# Designing a nanobody against a Bacillota PC4 domain protein

The target is a transcriptional coactivator p15 (PC4) C-terminal domain-containing protein from Bacillota.

Target sequence: MADFSFEIVEHLGVLGSPNNGWTKELNRVSYNGAPAKFDIRGWNEDHSRMTKGITLSIDEFNALRELIK

Starting nanobody, numbered sequentially along the chain: QVQLVESGGGLVQPGGSLRLSCAASGFKDSKGTMGWFRQDPGKEREFVAALLSVLDRTAYADSVKGRFTISRDNAKNTLYLQMNNPKPEDTAVYYCARAKSFLDLIRGTNIDYWGQGTQVTVSS

Modelled complex:
């Protein structure tokens, strides 16, 4: 059995137009029951599948916000 | 089990103040988007205020802007609505709500959880 799980706990925004049914998004996601982190990656239309992407802690996300002000 | 419990309702005079509380328990994610709605008998629930905690963004219905303030106590996992200078038209049952999307919460769509409600009565 696969023991990988995820839950999108909060939708924060779409970062671009859909490309062949996939959309880059900023969300807060819990992986394997862990506390949710900021998450940037592609998702299919019903959010059942994901691309490779990156997670950011709250501190990392706030640092990113400072860099792009 | 996840639960939202409102408290702090009651009778208040115009020009006074009242603070509503919404205690959230059982949520794995304590930082989700939350807000307040209100409802008169026989009417649909009306948006009052929303808080997107992780980005420090708020939204208010025009009818309460400048008078009501939404806030959160992270340590107590409790959402507040400070009602300053209430008017008779603010009389309603006030509901705490939680959703995954700030825009959905403002629109009153795709709400994940509702509280039981607390009555606020502003005397005329």
């Amino acid at each position: 059995m696969a023991d990988f799980s995820f839950e999108i706990v909060e939708h924060l925004g779409v970062l671009g137009s859909p490309n062949n049914g996939w959309t880059k998004e900023l969300n807060r996601v819990s992986y394997n029951g862990a506390p949710a982190k900021f998450d940037i990656r592609g998702w299919n239309e019903d959010h059942s599948r994901m691309t490779k992407g990156i997670t950011l802690s709250i501190d990392e996300f706030n640092a990113l916000r400072e860099l792009i002000k | 089990q996840v639960q939202l419990v409102e408290s702090g309702g009651g009778l208040v005079q115009p020009g006074g103040s009242l603070r509503l509380s919404c205690a959230a328990s059982g949520f794995k994610d304590s930082k989700g988007t939350m807000g307040w709605f209100r409802q008169d008998p026989g009417k649909e629930r009306e948006f009052v205020a929303a808080l997107l905690s992780v980005l420090d963004r708020t939204a208010y219905a025009d009818s309460v802007k400048g008078r009501f303030t939404i806030s959160r106590d992270n340590a107590k996992n409790t959402l507040y609505l400070q009602m300053n200078n209430p008017k008779p038209e603010d009389t309603a049952v006030y509901y705490c709500a939680r959703a995954k999307s700030f825009l959905d919460l403002i629109r009153g769509t795709n709400i994940d959880y509702w509280g039981q409600g607390t009555q606020v009565t502003v005397s005329s």

Every structure and binding outcome here is a computed prediction, and none has been measured in an experiment.

## 1. What happens with glutamate in place of Asp29 and serine in place of Gly32?

Both mutations are in the nanobody's CDR1. Asp29 rests against target Val9 and forms a salt bridge with target Arg28, while Gly32 only grazes the target's Glu10 and Arg28.

Prediction: The pair is expected to hurt badly, so the starting design remains the incumbent, our best so far. No reliable pose emerges. Glutamate keeps the charge but may reach too far, though the mutations cannot be separated here.

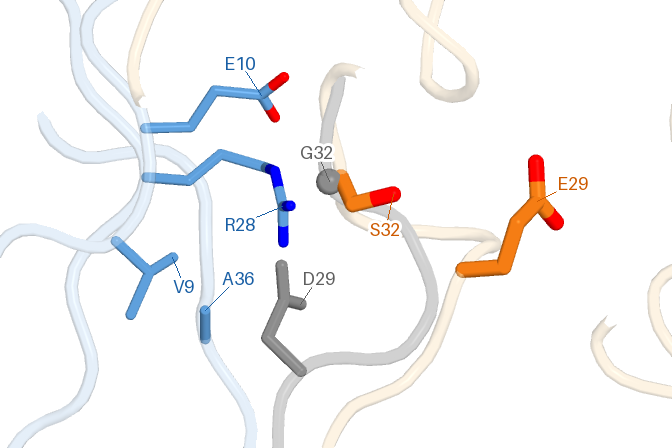
Glu29 and Ser32 overlaid on the earlier pose near target Val9, Glu10, Arg28 and Ala36, with old side chains gray, new ones orange and target residues blue. In every panel, a dashed line is a polar contact in that particular model; the text goes by what most predictions agree on, which may be fewer bonds.

## 2. What about isoleucine in place of Val54 and histidine in place of Ser101?

The binder's Val54, in CDR2, lies against target Arg28 and Phe38. Ser101, in CDR3, brushes target His11.

Prediction: The calculation strongly disfavors this variant. It finds no dependable placement, leaving no contacts to show which larger side chain is responsible.

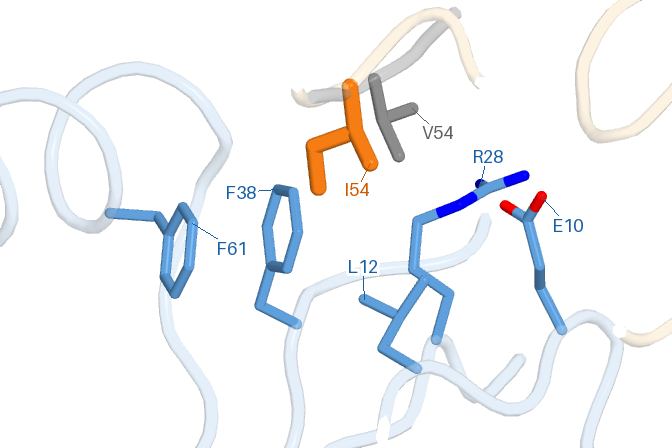
Ile54 overlaid on the earlier pose, near target Leu12, Arg28 and Phe38.

## 3. How do proline in place of Asp29 and methionine in place of Leu55 fare?

The binder's Asp29 pairs with target Arg28 and touches Val9. Its Leu55, in CDR2, meets Phe61 on a target helix.

Prediction: Together they are expected to hurt considerably, and the pose becomes uncertain. Proline removes the charge and restricts the backbone, a plausible cost, but methionine could also contribute.

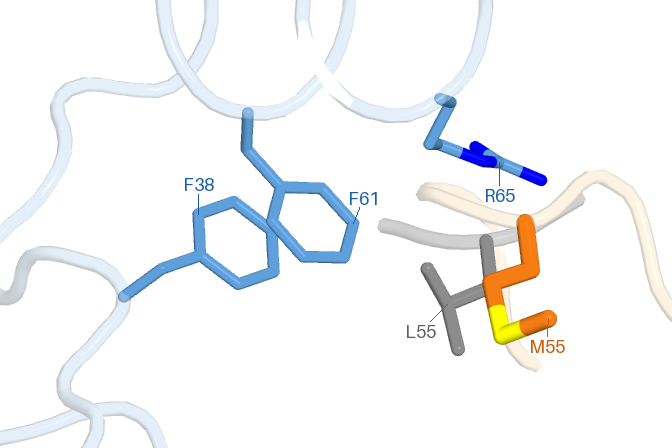
Met55 overlaid on the earlier pose, near target Phe38, Phe61 and Arg65.

## 4. What does phenylalanine in place of Leu55 do?

This lone mutation puts a ring where the binder's leucine contacts target Phe61.

Prediction: It is heavily disfavored, with no credible docking. Both side chains are hydrophobic, so the trouble may be shape: a rigid ring might not fit where leucine does.

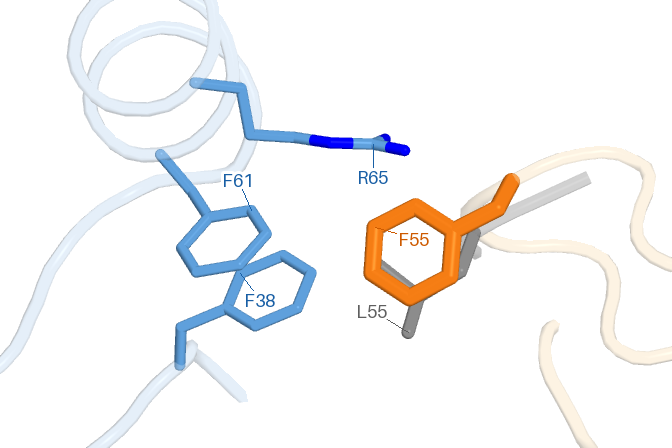
Phe55 overlaid on the earlier pose, near target Phe38, Phe61 and Arg65.

## 5. What about tryptophan in place of Val54?

The binder's small valine touches Arg28 and Phe38, both on target strands.

Prediction: Tryptophan is expected to help, and this variant becomes the incumbent. Trp54 keeps those partners, reaches target Leu12 and Ile58, and hydrogen bonds to Glu10, while its backbone bonds to Arg65. The indole probably suits this site because it offers both a broad nonpolar face and an NH donor.

Nearby, binder Leu55 now meets target Leu12, and binder Asp56 gains a salt bridge with target Arg65. The nanobody gives up Asp29's packing against Val9 and Lys100's against His11.

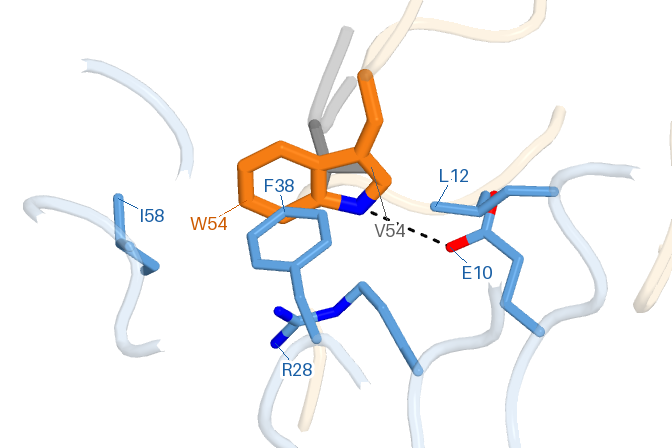
Trp54 replacing valine among target Glu10, Leu12, Arg28, Phe38 and Ile58.

## 6. What follows from asparagine in place of Thr33 and valine in place of Leu52?

In the binder's CDR1, Thr33 hydrogen bonds to target Glu10 through both backbone and side chain. Leu52, in CDR2, sits against target Leu12.

Prediction: The calculation comes down firmly against the pair and gives no trustworthy pose. Asparagine may misplace the polar group, or valine may fall short of Leu12.

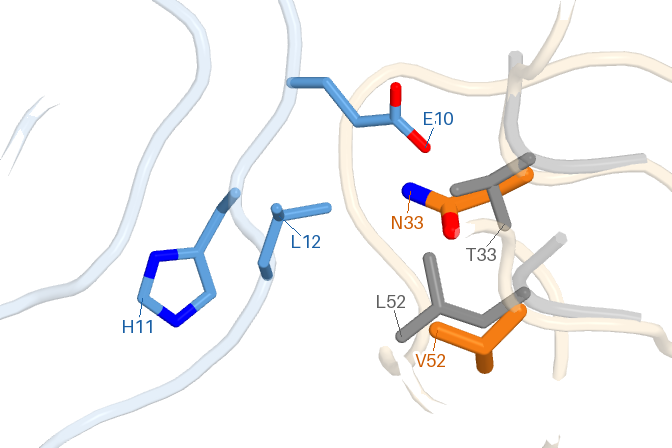
Asn33 and Val52 overlaid on the earlier pose, near target Glu10, His11 and Leu12.

## 7. How about proline in place of Lys31 and methionine in place of Leu55?

The binder's Lys31, in CDR1, makes only glancing contact with target Glu10. Leu55 currently leans on target Leu12.

Prediction: This combination is favored, and both mutations carry forward. Pro31 still hardly meets Glu10, while Met55 lies against target Leu26 and Phe61. Binder Trp54 loses touch with Leu12.

CDR1 also rearranges. Asp29 leaves its salt bridge with target Arg28 and an unfavorable approach to Glu10, settling against target Ala36 and bonding to its backbone. The backbone of binder Ser30 now bonds to Arg28. Proline may steady the loop, but neither mutation can take sole credit.

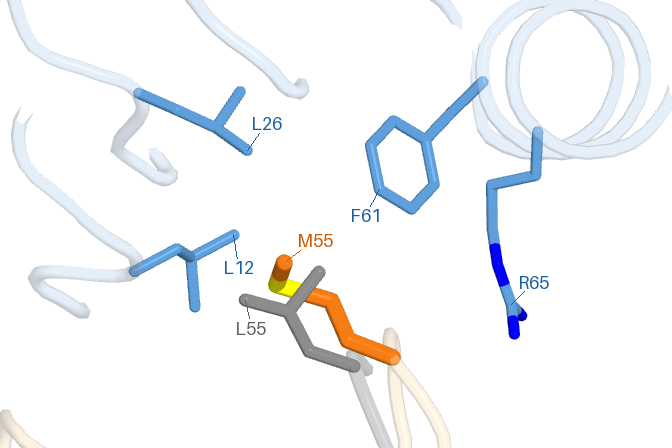
Met55 replacing leucine near target Leu12, Leu26, Phe61 and Arg65.

## 8. What does serine in place of Thr33 change?

The binder's threonine holds target Glu10 through backbone and side chain. Serine has the same hydroxyl without the methyl.

Prediction: In this background, the mutation is expected to hurt a great deal. The bonds to Glu10 survive, so local contacts do not explain it. Shifts elsewhere might: binder Met55 leaves target Phe61, binder Arg98 loses its bond to the target's Val9 backbone, and Asp29 trades packing on Ala36 for its old salt bridge.

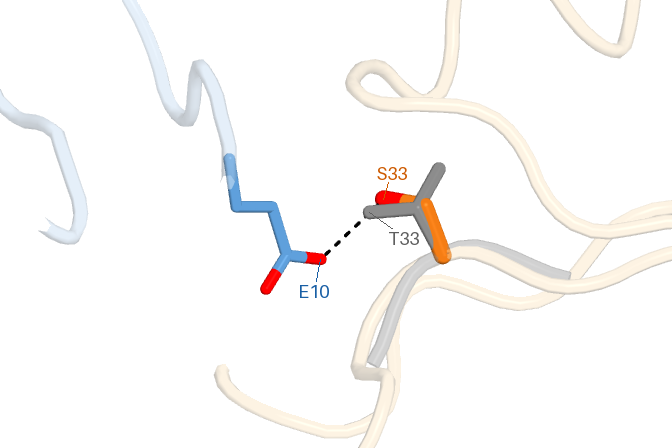
Ser33 replacing threonine beside target Glu10.

## 9. What happens with isoleucine in place of Trp54?

The binder's tryptophan contacts target Arg28, Phe38 and Ile58, and hydrogen bonds to Glu10 and, through its backbone, Arg65.

Prediction: Isoleucine is strongly disfavored. It touches target Leu12, Phe38 and Phe61 and keeps the backbone bond, but its side chain cannot bond to Glu10. Binder Gly32 also loses Glu10, Met55 loses Phe61, and Arg98 drifts toward the like-charged target Arg28. Being hydrophobic is apparently not enough here.

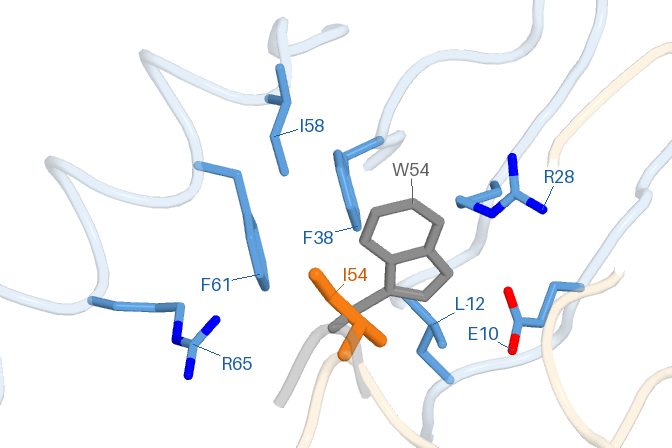
Ile54 replacing tryptophan near target Glu10, Leu12, Arg28, Phe38, Ile58 and Phe61.

## 10. What about tyrosine in place of Lys28 and histidine in place of Gly32?

The binder's Lys28, in CDR1, hydrogen bonds to target Ser30 and the backbone of target Gly33, which it also lies against. Binder Gly32 bonds through its backbone to target Glu10.

Prediction: A large setback is expected, with no convincing pose. Either ring could crowd the loop, and tyrosine also removes lysine's flexible, charged tip.

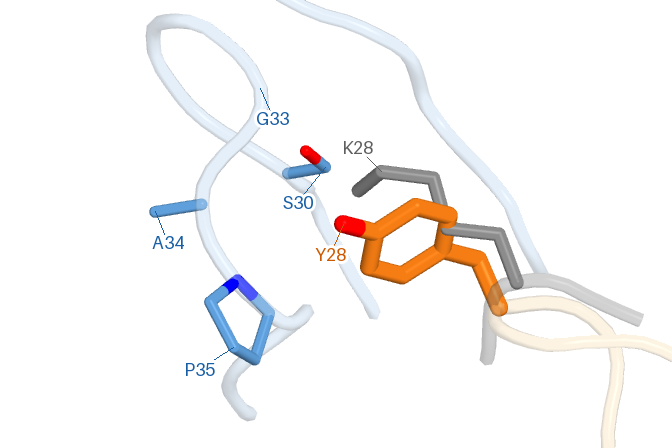
Tyr28 overlaid on the earlier pose, near target Ser30, Gly33, Ala34 and Pro35.

## 11. How does threonine in place of Lys28 fare?

Here the only mutation is to the binder lysine that reaches target Ser30 and Gly33.

Prediction: The calculation disfavors it by a wide margin. Thr28 makes no lasting contact, probably because it is too short. Binder Asp29 abandons target Ala36 for Arg28, and binder Ser30 loses its backbone bond, suggesting that lysine helps position the loop.

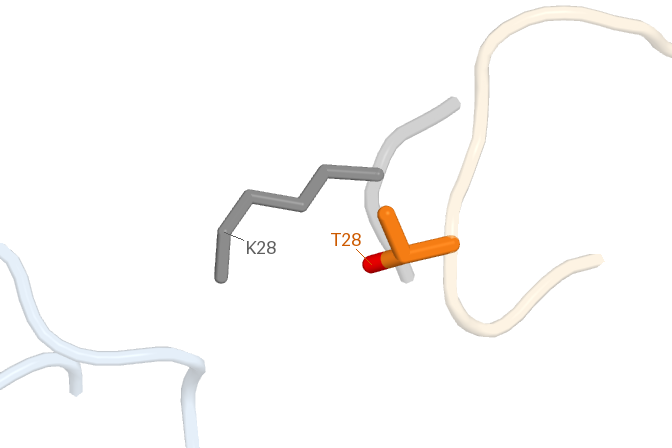
Thr28 replacing lysine, with the old binder overlaid on the new pose and no target residue close enough to draw.

## 12. What does serine in place of Gly32 do?

The binder's glycine bonds to target Glu10 through its backbone.

Prediction: Little change is expected, and the incumbent keeps glycine. Ser32 preserves the bond, which needs no side chain. Binder Trp54 gives up target Glu10 and Arg28 but gains Phe61, while Met55 moves from Phe61 to Leu12. This tolerance casts suspicion on Glu29 in the first variant, although the background differs.

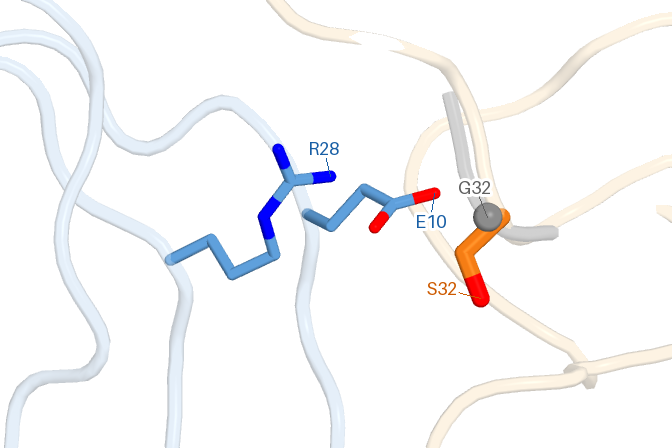
Ser32 replacing glycine near target Glu10 and Arg28.

## 13. What about alanine in place of Ser30?

The binder's Ser30 uses its backbone to hydrogen bond with target Arg28.

Prediction: The calculation is essentially indifferent, so serine stays. Ala30 makes the same bond, which suggests the hydroxyl contributes little.

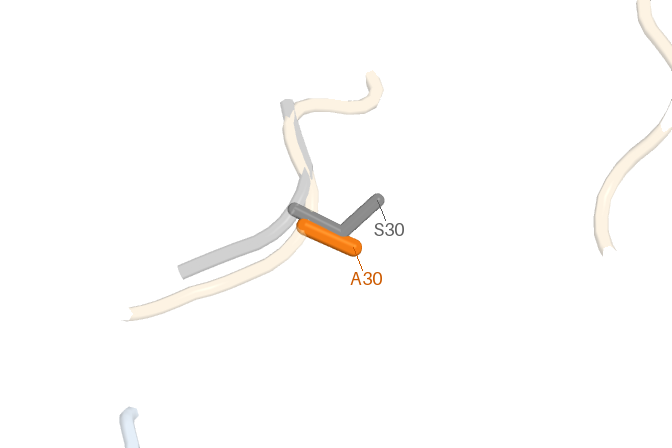
Ala30 replacing serine, with no target residue close enough to draw.

## 14. What follows from isoleucine in place of Asp29?

The binder's aspartate nestles against target Ala36 and hydrogen bonds to its backbone.

Prediction: Isoleucine is expected to hurt severely, and no reliable complex forms in the model. A branched hydrocarbon cannot accept that bond. With the glutamate and proline variants, this hints at a need for a short polar side chain.

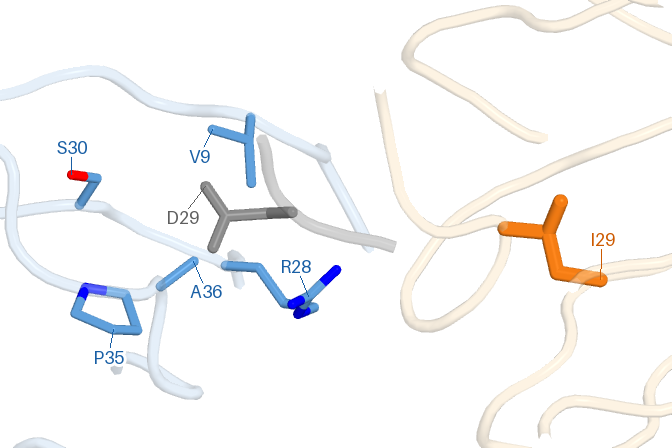
Ile29 overlaid on the earlier pose, near target Val9, Arg28, Ser30, Pro35 and Ala36.

## 15. How do serine in place of Thr33 and leucine in place of Met55 fare?

The binder's Thr33 hydrogen bonds to target Glu10, and its Met55 contacts target Leu26 and Phe61.

Prediction: The calculation favors the pair, making this the new incumbent. Ser33 retains the Glu10 bonds, Leu55 spans target Leu12 and Phe61, and Trp54 regains Leu12. Binder Ser30 loses its bond to target Arg28.

Serine alone was strongly disfavored alongside Met55, so its effect seems to depend on position 55. Leucine may preserve the Phe61 contact that methionine lost, though it was not tested alone in this background.

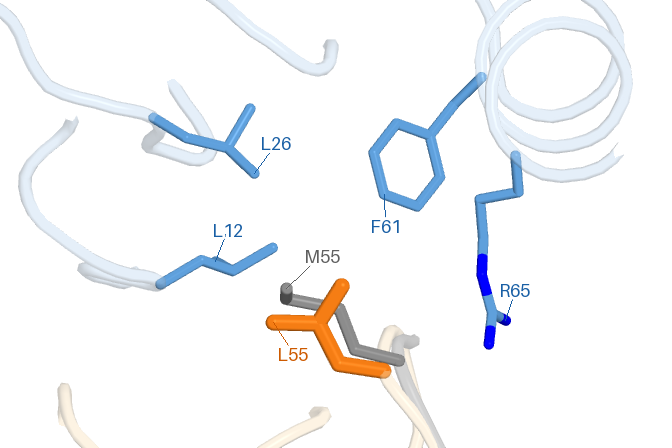
Leu55 replacing methionine near target Leu12, Leu26, Phe61 and Arg65.

## 16. What happens with asparagine in place of Lys28 and alanine in place of Ser33?

The binder's Lys28 bonds to the backbone of target Gly33, and its Ser33 holds target Glu10.

Prediction: These mutations are expected to do substantial harm. Asn28 finds no stable partner, and Ala33 only skims Glu10. Binder Asp29 and Arg98 also lose their bonds to the target backbone. Lost reach and a missing hydroxyl could each contribute.

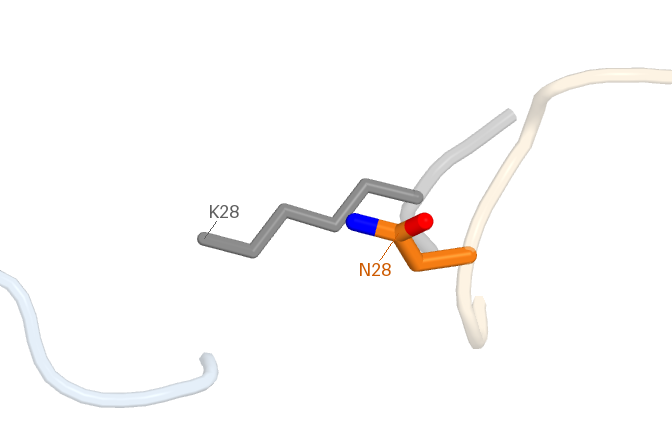
Asn28 replacing lysine, with the old binder overlaid on the new pose and no target residue close enough to draw.

## 17. What about threonine in place of Lys28 and isoleucine in place of Trp54?

The binder's Lys28 reaches target Gly33. Its Trp54 contacts target Leu12, Arg28, Phe38 and Ile58, and bonds to Glu10 and Arg65.

Prediction: The variant is sharply disfavored and its pose is uncertain. Each mutation was costly alone, and both probably still are.

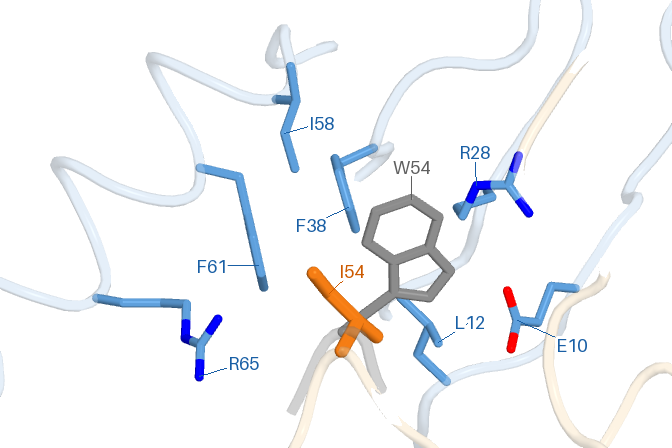
Ile54 replacing tryptophan near target Glu10, Leu12, Arg28, Phe38, Ile58 and Arg65.

## 18. What do lysine in place of Gly32 and isoleucine in place of Leu55 do?

The backbone of binder Gly32 bonds to target Glu10, while Leu55 sits against target Leu12 and Phe61.

Prediction: The pair is expected to hurt markedly, leaving no dependable pose. Lysine may be too large despite complementing Glu10's charge, or isoleucine may branch too near the backbone.

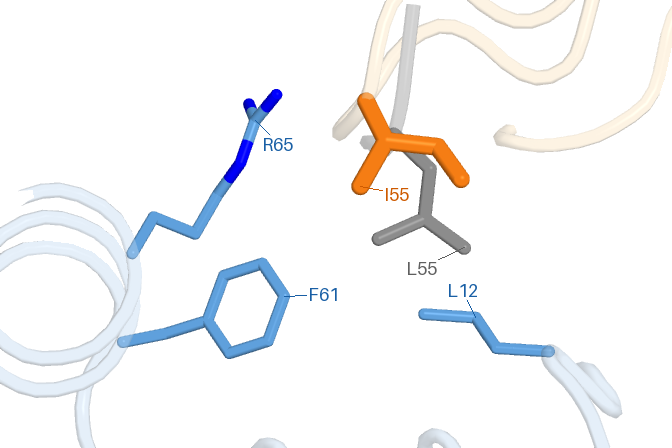
Ile55 overlaid on the earlier pose, near target Leu12, Phe61 and Arg65.

## What the predictions favor

Variant 15 is the overall best. It carries proline in place of Lys31, serine in place of Thr33 and tryptophan in place of Val54, with Leu55 restored. The calculation favors it far above the start and is confident in its interface.

Final nanobody: QVQLVESGGGLVQPGGSLRLSCAASGFKDSPGSMGWFRQDPGKEREFVAALLSWLDRTAYADSVKGRFTISRDNAKNTLYLQMNNPKPEDTAVYYCARAKSFLDLIRGTNIDYWGQGTQVTVSS

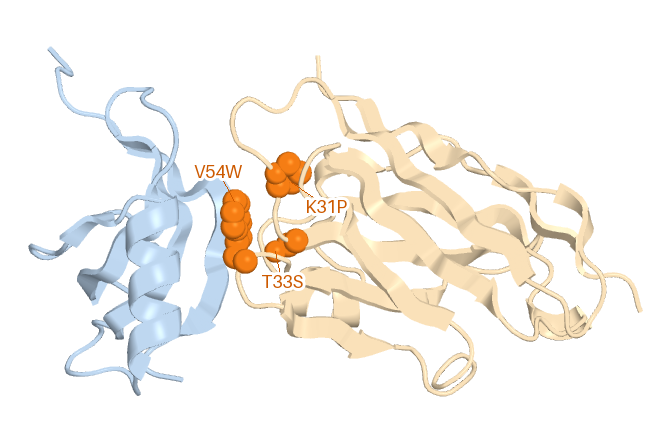
The final complex, with the target pale blue, the binder pale orange and side chains that differ from the start as orange spheres.

In CDR2, the predictions favor a large aromatic donor at position 54, where tryptophan covers target Leu12, Arg28, Phe38 and Ile58 and bonds to Glu10. Beside it, they favor leucine at 55 against target Leu12 and Phe61, with methionine workable in some backgrounds. Binder Asp56 supplies a negative charge for target Arg65.

In CDR1, they favor long Lys28 and short, polar Asp29 for the backbone of the target's Gly33 to Ala36 loop. Target Glu10 is best met by a small residue at binder position 32 and a hydroxyl at 33, with serine favored only alongside Leu55. Pro31 belongs to the favored combination, and position 30 tolerates alanine. In CDR3, Arg98, Lys100 and Ser101 engage target Val9 and His11, though their side chain needs are largely untested.

The calculation argues against shortening Lys28, replacing Asp29 with a hydrophobic residue, shrinking Trp54 or putting phenylalanine at 55. Bulky residues at 32 and isoleucine at 55 also look risky, but were only tried alongside other mutations.